# Exploring a minibinder for a bacterial DUF4143 domain-containing protein

Target, the DUF4143 domain-containing protein: MAGPGLEGLVAQHLRAWIAYGNNACRLHYWRTKSGQEVDFVVYGPDTFVALEVKNGTVLCNRDVAALRAFREEYPEAQVCLLYRGAEPLRISDVLCLPCEPFLRRLHPARPLWAACEP

Starting binder: SRPLPPGLIPLDKDAAPEVKARYGEDAEEAFDAVWDYLEDTLRRRGSDESLDDLIAKAKAIAREVSGGKVPDAFLRFVENLVIIFYFEVKSQQ

Structure prediction before any mutation:
Amino acid sequence: MAGPGLEGLVAQHLRAWIAYGNNACRLHYWRTKSGQEVDFVVYGPDTFVALEVKNGTVLCNRDVAALRAFREEYPEAQVCLLYRGAEPLRISDVLCLPCEPFLRRLHPARPLWAACEP
Amino acid sequence: SRPLPPGLIPLDKDAAPEVKARYGEDAEEAFDAVWDYLEDTLRRRGSDESLDDLIAKAKAIAREVSGGKVPDAFLRFVENLVIIFYFEVKSQQ
Repeated sequence: MAGPGLEGLVAQHLRAWIAYGNNACRLHYWRTKSGQEVDFVVYGPDTFVALEVKNGTVLCNRDVAALRAFREEYPEAQVCLLYRGAEPLRISDVLCLPCEPFLRRLHPARPLWAACEP
Repeated sequence: SRPLPPGLIPLDKDAAPEVKARYGEDAEEAFDAVWDYLEDTLRRRGSDESLDDLIAKAKAIAREVSGGKVPDAFLRFVENLVIIFYFEVKSQQ
């Protein structure tokens, strides 16, 4: 799947989780005036989760910079980077997960963050 | 419901108040027109236009409706919106 296609696949699954979960969450985009961006923020009564998507198998500190900024602004939020590698990683204390297994763990009857914990 | 945290813009048809707050009234009108274009072109008519063509047309609509009075940051938001809308529609086919 070429570049933007992975982001679209993630968006589809997040909207399905919202719709089938009947949880009053909405899918958002986050951007600061300084130009930091996070692809997806799911925000609702019991949910505040920021997800970045990287279409690559190799990660560096630059890849988690926006999520670190988001977490500093919103310490109550949970953050995760989804990427195409095979292994869970932590980079600067940001959880980085294989994207496809994460999407398979999404379940409408469970909290969104539960997909980050197996 | 509760106030939206700063920096968030909903990725749905009800984003217009946040677009107005972030980018101004001209951007709000442009957003509504772009959303209608995407719904009509991709969902109702099922267009086979390329992603690049859809982005270009959406930006052209935004410029025309706003009389050119939208910031570049809004046009970047429009591009991201088209990309996400496009792949959501394609992945459901």

Every structure and binding effect described here is computed rather than measured.

## 1. What does changing the binder's isoleucine 9 to histidine do?

It gives a poorer predicted binder than the parent, the best design so far, which here is the starting sequence. Neither can be placed reliably on the target, so contacts offer no explanation.

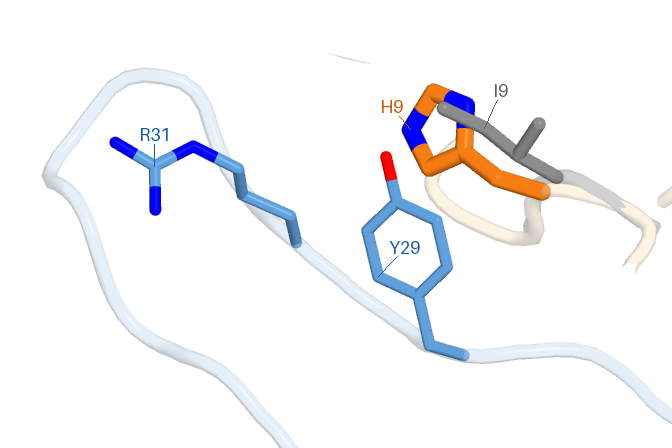
Isoleucine 9 to histidine, with the old side chain gray, the new one orange and the target's Tyr29 and Arg31 blue. Dashes in these pictures mark polar contacts in a single prediction; only those that persist from model to model count as bonds in the text.

## 2. How does aspartate 14 to arginine fare?

This variant is also a poorer predicted binder. The change reverses a loop residue's charge, but the binding position remains uncertain and the cause is unclear.

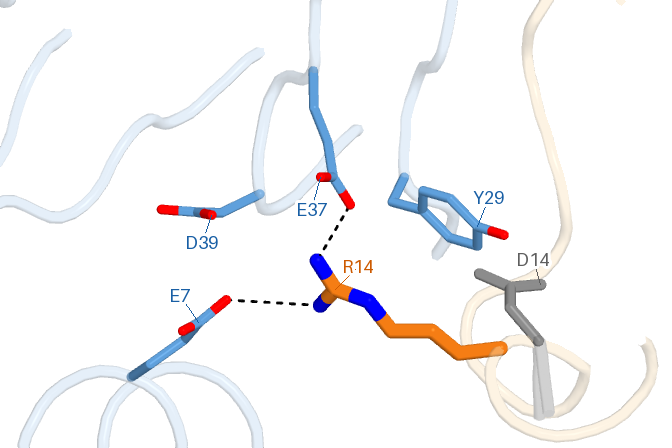
Aspartate 14 to arginine near the target's Glu7, Tyr29, Glu37 and Asp39, with the old binder overlaid on the new pose.

## 3. What follows from tyrosine 23 to phenylalanine with isoleucine 83 to leucine?

The pair makes a better predicted binder and becomes the parent. A defined pose emerges: Phe23, in the binder's first helix, rests against the target's Arg31, while Leu83, in the fourth, meets the target's Glu7 and Gly8. Either change, or both, could be responsible.

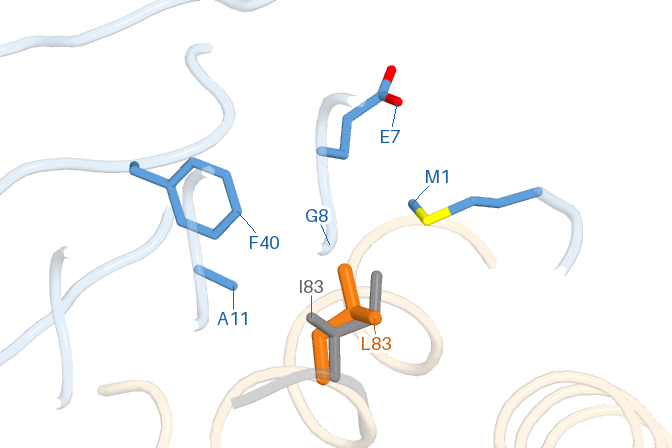
Isoleucine 83 to leucine near the target's Glu7, Gly8 and Ala11, with the old binder overlaid on the new pose.

## 4. Does glutamate 18 to alanine matter?

Predicted binding is about the same, and the parent stays. Neither side chain at this first-helix position keeps a steady contact with the target, which probably explains the tolerance.

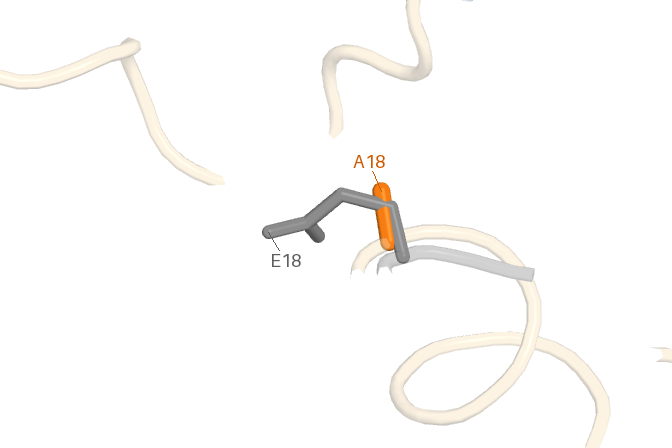
Glutamate 18 to alanine, with no target residue close enough to draw.

## 5. What about isoleucine 9 to methionine?

The result is a poorer predicted binder, with no dependable pose. In the parent, Ile9 sits in a strand and forms a backbone hydrogen bond with the target's Tyr29. Isoleucine's branched side chain favors strands, so it may support this pairing better than flexible methionine.

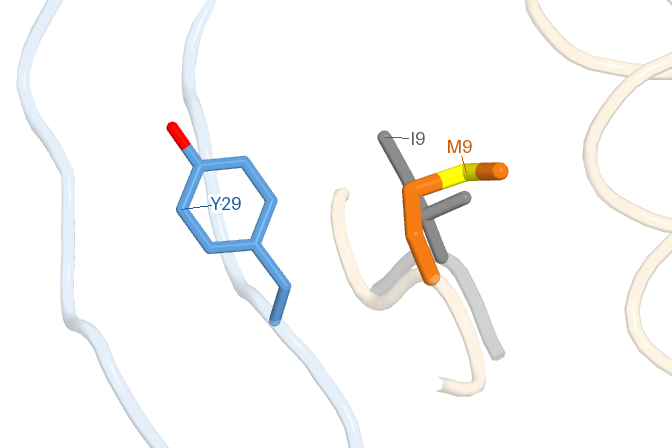
Isoleucine 9 to methionine beside the target's Tyr29.

## 6. What happens with isoleucine 84 to asparagine?

This is a far better predicted binder, and it becomes the parent. In the fourth helix, Ile84 lay against the target's Ala11, Arg15, Leu27 and Phe40. Asn84 keeps the Leu27 contact and hydrogen-bonds to Arg15, while the binder's Leu11 now reaches the target's Phe40. A compact amide plausibly suits the charged arginine better and leaves room for Leu11.

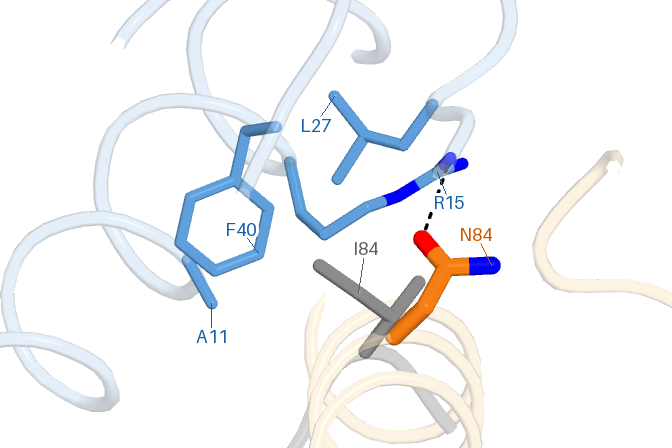
Isoleucine 84 to asparagine among the target's Ala11, Arg15, Leu27 and Phe40.

## 7. How do phenylalanine 23 to tyrosine and asparagine 80 to aspartate fare together?

They make a far poorer predicted binder, and the pose shifts. Tyr23 loses steady contact with the target's Arg31. Asn80 touched the target's Phe40 and hydrogen-bonded to the backbone of its Asp39, whereas Asp80 only grazes Arg31. A negative charge near Asp39 may be unwelcome, but the two changes cannot be separated.

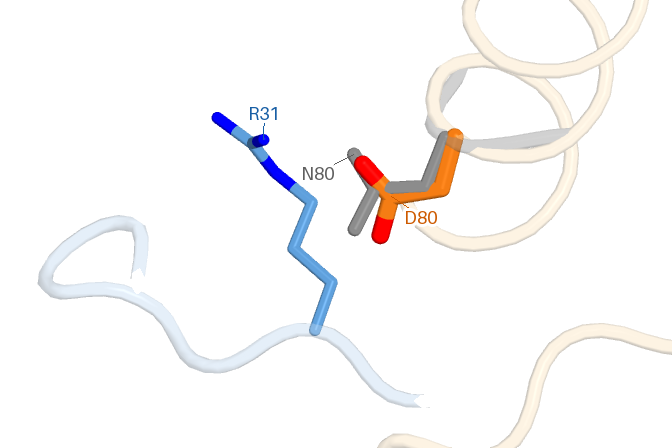
Asparagine 80 to aspartate near the target's Arg31, with the old binder overlaid on the new pose.

## 8. What is the effect of phenylalanine 87 to serine?

The variant is a far poorer predicted binder and has no reliable placement. The ring of Phe87, in the fourth helix, covers the target's helical residues Gly8, Ala11, Gln12 and Arg15. Small, polar serine presumably cannot replace that broad contact.

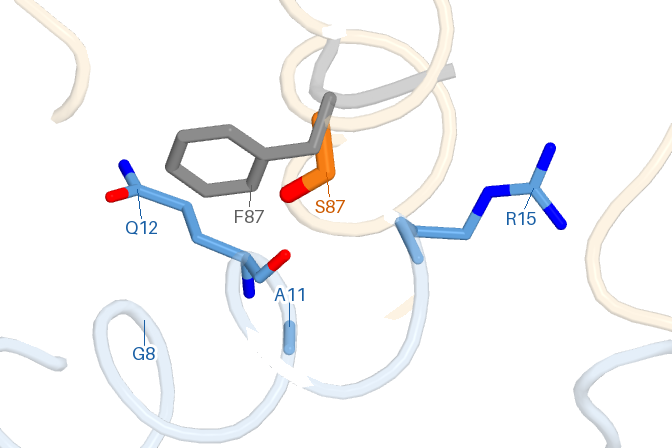
Phenylalanine 87 to serine facing the target's Gly8, Ala11, Gln12 and Arg15.

## 9. Where does leucine 8 to phenylalanine lead?

It leads to a poorer predicted binder. From the binder's strand, Leu8 nestles among the target's His28, Trp30, Val41 and Tyr43. The ring trades His28 and Tyr43 for Phe48, Phe70 and Tyr74, but the binder's Pro5 loses contacts and its Pro6 loses a backbone hydrogen bond. The extra bulk seems to unsettle the neighboring loop.

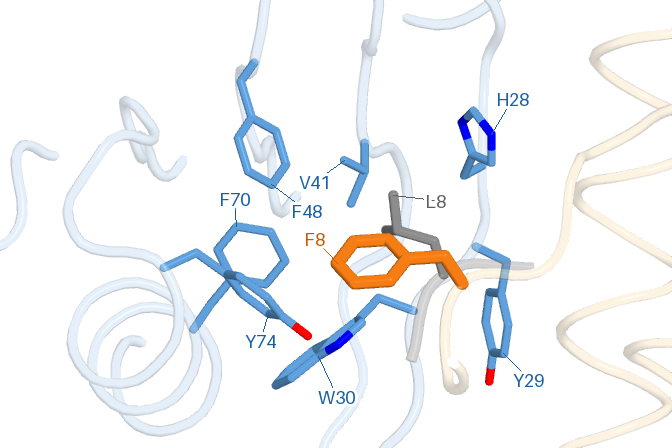
Leucine 8 to phenylalanine near the target's His28, Trp30, Val41, Phe48, Phe70 and Tyr74.

## 10. Does isoleucine 55 to leucine make a difference?

The variant is about as good a predicted binder as the parent, which is kept. Both side chains touch the target's Pro4 from the third helix, so either hydrophobic shape appears adequate.

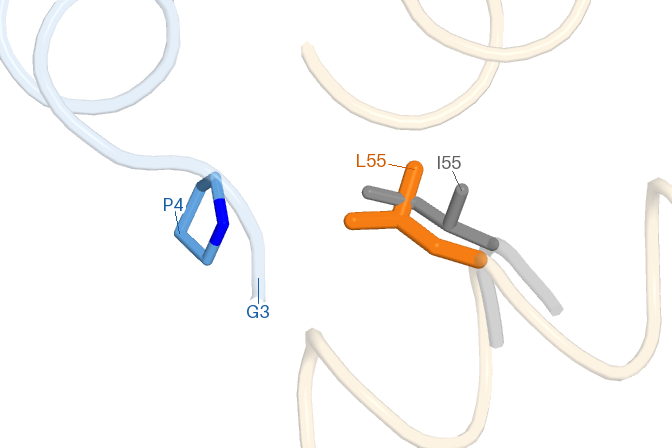
Isoleucine 55 to leucine beside the target's Gly3 and Pro4.

## 11. What comes of proline 10 to valine with aspartate 14 to tryptophan?

A far poorer predicted binder results. Val10, in the strand, keeps proline's contact with the target's His28 and adds Arg26. Trp14 leans against Arg26 but cannot form aspartate's salt bridge. The binder's Leu11 also loses the target's Tyr29 and Phe40, and neither change can be singled out as the cause.

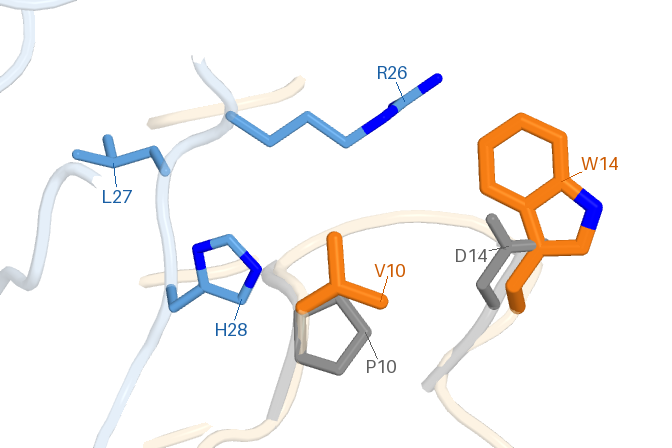
Proline 10 to valine and aspartate 14 to tryptophan beside the target's Arg26, Leu27 and His28.

## 12. And aspartate 12 to tyrosine?

This too is a far poorer predicted binder. The loop gives up a salt bridge with the target's Arg26, although Tyr12 touches Arg26, Leu27 and His28 and hydrogen-bonds to the last. The binder's Leu11 and Asn80 both leave the target's Phe40, and Asn80 loses its hydrogen bond. The new contacts apparently do not make up for these losses.

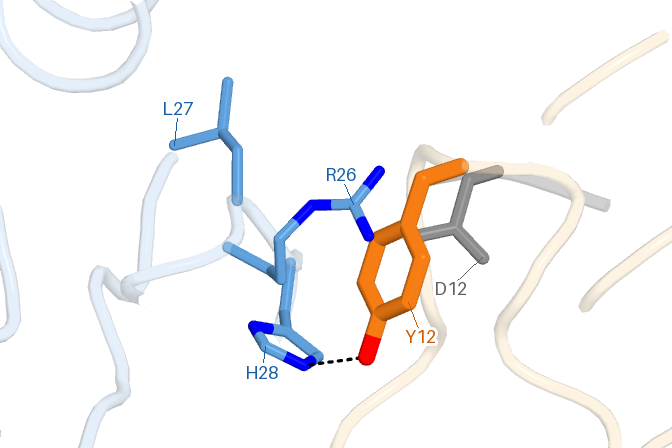
Aspartate 12 to tyrosine beside the target's Arg26, Leu27 and His28.

## 13. What does aspartate 14 to threonine do?

It leaves predicted binding essentially level and is not carried forward. A hydrogen bond replaces the salt bridge to the target's Arg26, suggesting that a small polar partner suffices here. The binder's Leu11 and Asn80 again lose the target's Phe40, so that loss alone need not be costly.

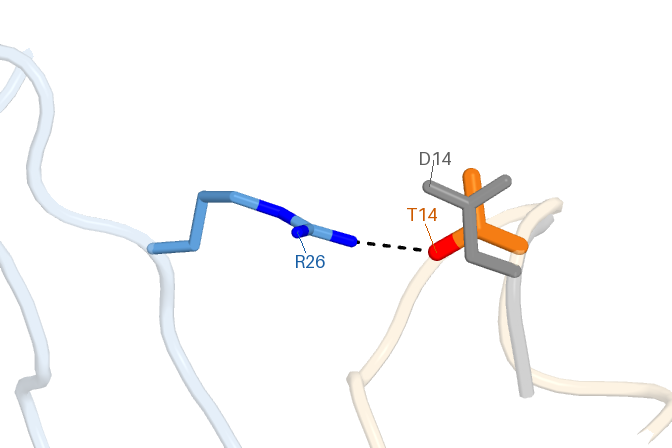
Aspartate 14 to threonine beside the target's Arg26.

## 14. How does alanine 73 to serine turn out?

It yields a better predicted binder, which becomes the parent. Ala73, in the fourth helix, merely touched the target's Arg31, whereas Ser73 hydrogen-bonds to both Arg31 and Glu37. A hydroxyl can donate and accept hydrogen bonds, which likely suits these oppositely charged neighbors. The binder's Arg22 also gains a backbone hydrogen bond to Arg31.

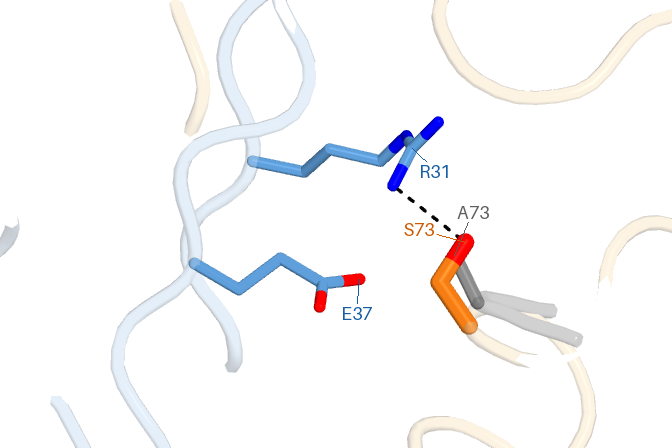
Alanine 73 to serine beside the target's Arg31 and Glu37.

## 15. What happens with arginine 76 to valine?

The variant is a far poorer predicted binder. Arg76, also in the fourth helix, forms a salt bridge with the target's Glu37, while valine touches the target's Tyr29 instead. Losing the charge pair is a likely cause, and valine's weak preference for helices may contribute.

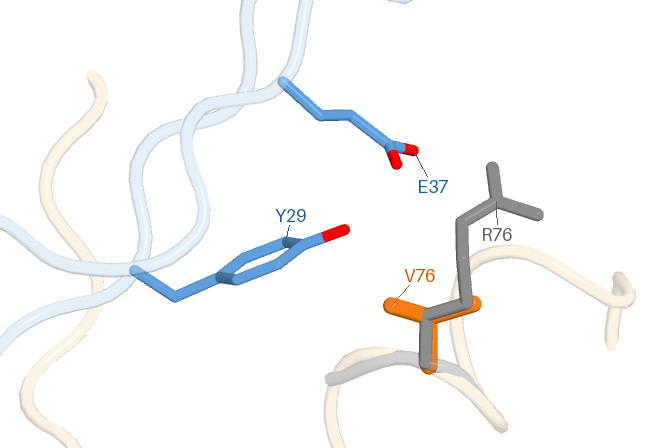
Arginine 76 to valine near the target's Tyr29 and Glu37.

## 16. What about isoleucine 9 to phenylalanine with phenylalanine 87 to tyrosine?

Together they give a far poorer predicted binder. Phe9 keeps the backbone pairing and contact with the target's Tyr29, and Tyr87 still covers the target's helix, losing only Met1. Elsewhere, the binder's Pro6 and Arg22 lose backbone hydrogen bonds. The local contacts explain little, and either change could be at fault.

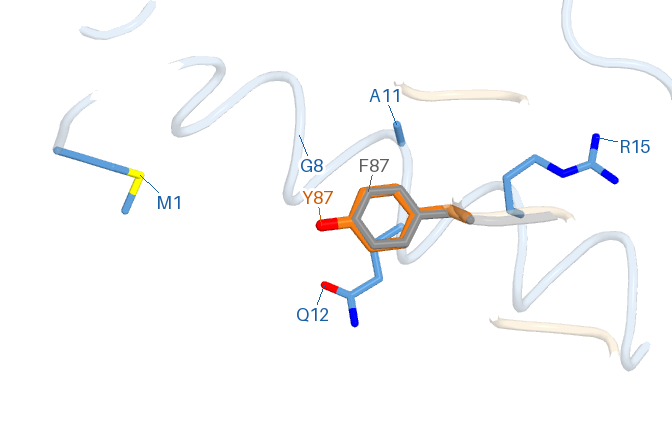
Phenylalanine 87 to tyrosine near the target's Met1, Gly8, Ala11, Gln12 and Arg15.

## 17. How does asparagine 84 to tryptophan fare?

It is a far poorer predicted binder. Trp84 still touches the target's Leu27 but lacks the hydrogen bond to Arg15, and the binder's Leu11 loses the target's Tyr29 and Phe40. As with isoleucine earlier, a larger hydrophobic residue seems less suitable here than asparagine.

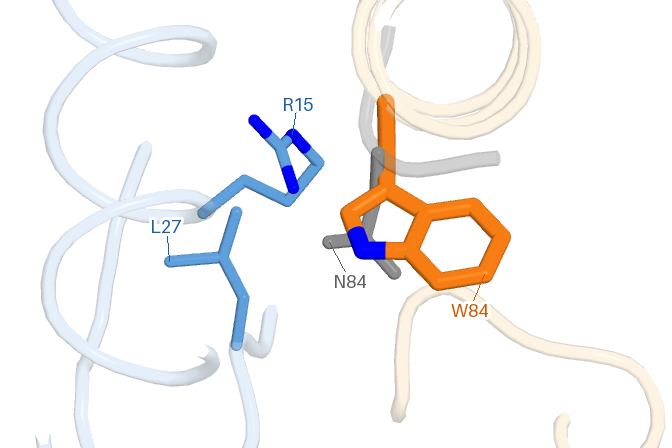
Asparagine 84 to tryptophan beside the target's Arg15 and Leu27.

## 18. What follows from arginine 22 to leucine with leucine 83 to isoleucine?

The pair makes a far poorer predicted binder. In the first helix, Arg22 contacted the target's Arg31 and Lys33, but Leu22 only brushes Arg31. Leu83 fitted against the target's Pro4, Glu7, Gly8 and Ala11, while Ile83 just skims the last two. Both sites lose contact, so their shares of the decline are unknown.

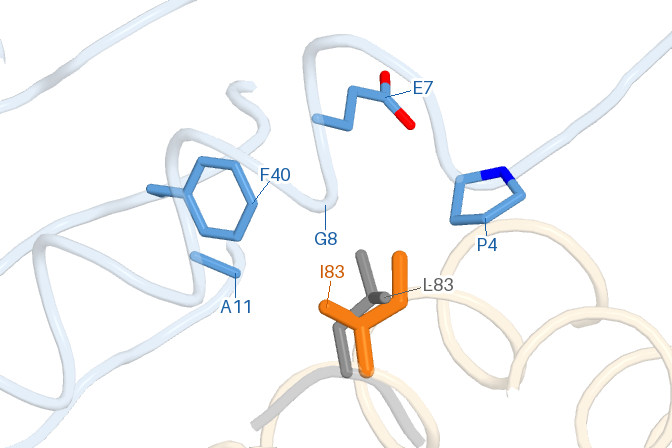
Leucine 83 to isoleucine near the target's Pro4, Glu7, Gly8, Ala11 and Phe40.

## What does this target want from a binder?

The best design overall is variant 14, a far better predicted binder than the start. It carries tyrosine 23 to phenylalanine, alanine 73 to serine, isoleucine 83 to leucine and isoleucine 84 to asparagine.

Its sequence is: SRPLPPGLIPLDKDAAPEVKARFGEDAEEAFDAVWDYLEDTLRRRGSDESLDDLIAKAKAIAREVSGGKVPDSFLRFVENLVLNFYFEVKSQQ

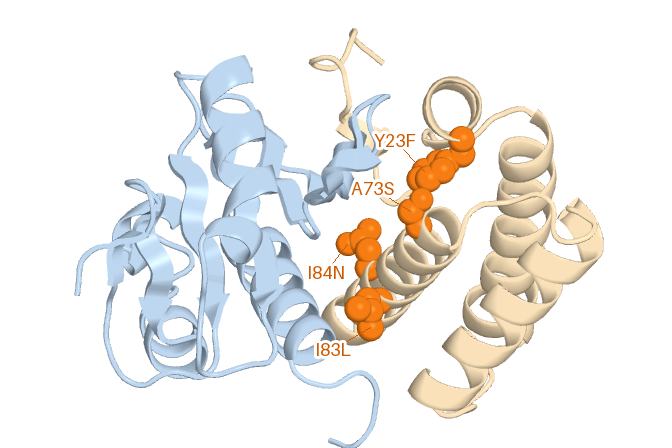
The final complex, with the target pale blue, the binder pale orange and the changed side chains as orange spheres.

The predictions favor a binder whose residues 7 to 11 pair backbone to backbone with the target's strand from Leu27 to Arg31. Leucine at binder position 8 fills a hydrophobic patch, isoleucine suits position 9, and Leu11 reaches the target's Phe40. The target's Arg26 is best met by aspartate at binder position 12 and a small polar residue at 14.

The binder's fourth helix carries much of the remaining interface. Its Leu83 and Phe87 provide hydrophobic cover for the target's helix around Gly8 and Ala11. Its polar residues have specific target partners: Ser73 with Arg31 and Glu37, Arg76 with Glu37, Asn80 with the Asp39 backbone, and Asn84 with Arg15. Support from the binder's Arg22 and Phe23 near the target's Arg31 is retained, though neither was changed alone.

The predictions argue against aromatic bulk at binder positions 8, 12 and 84, shrinking Phe87 to serine, and trading Arg76's salt bridge for a hydrophobic contact.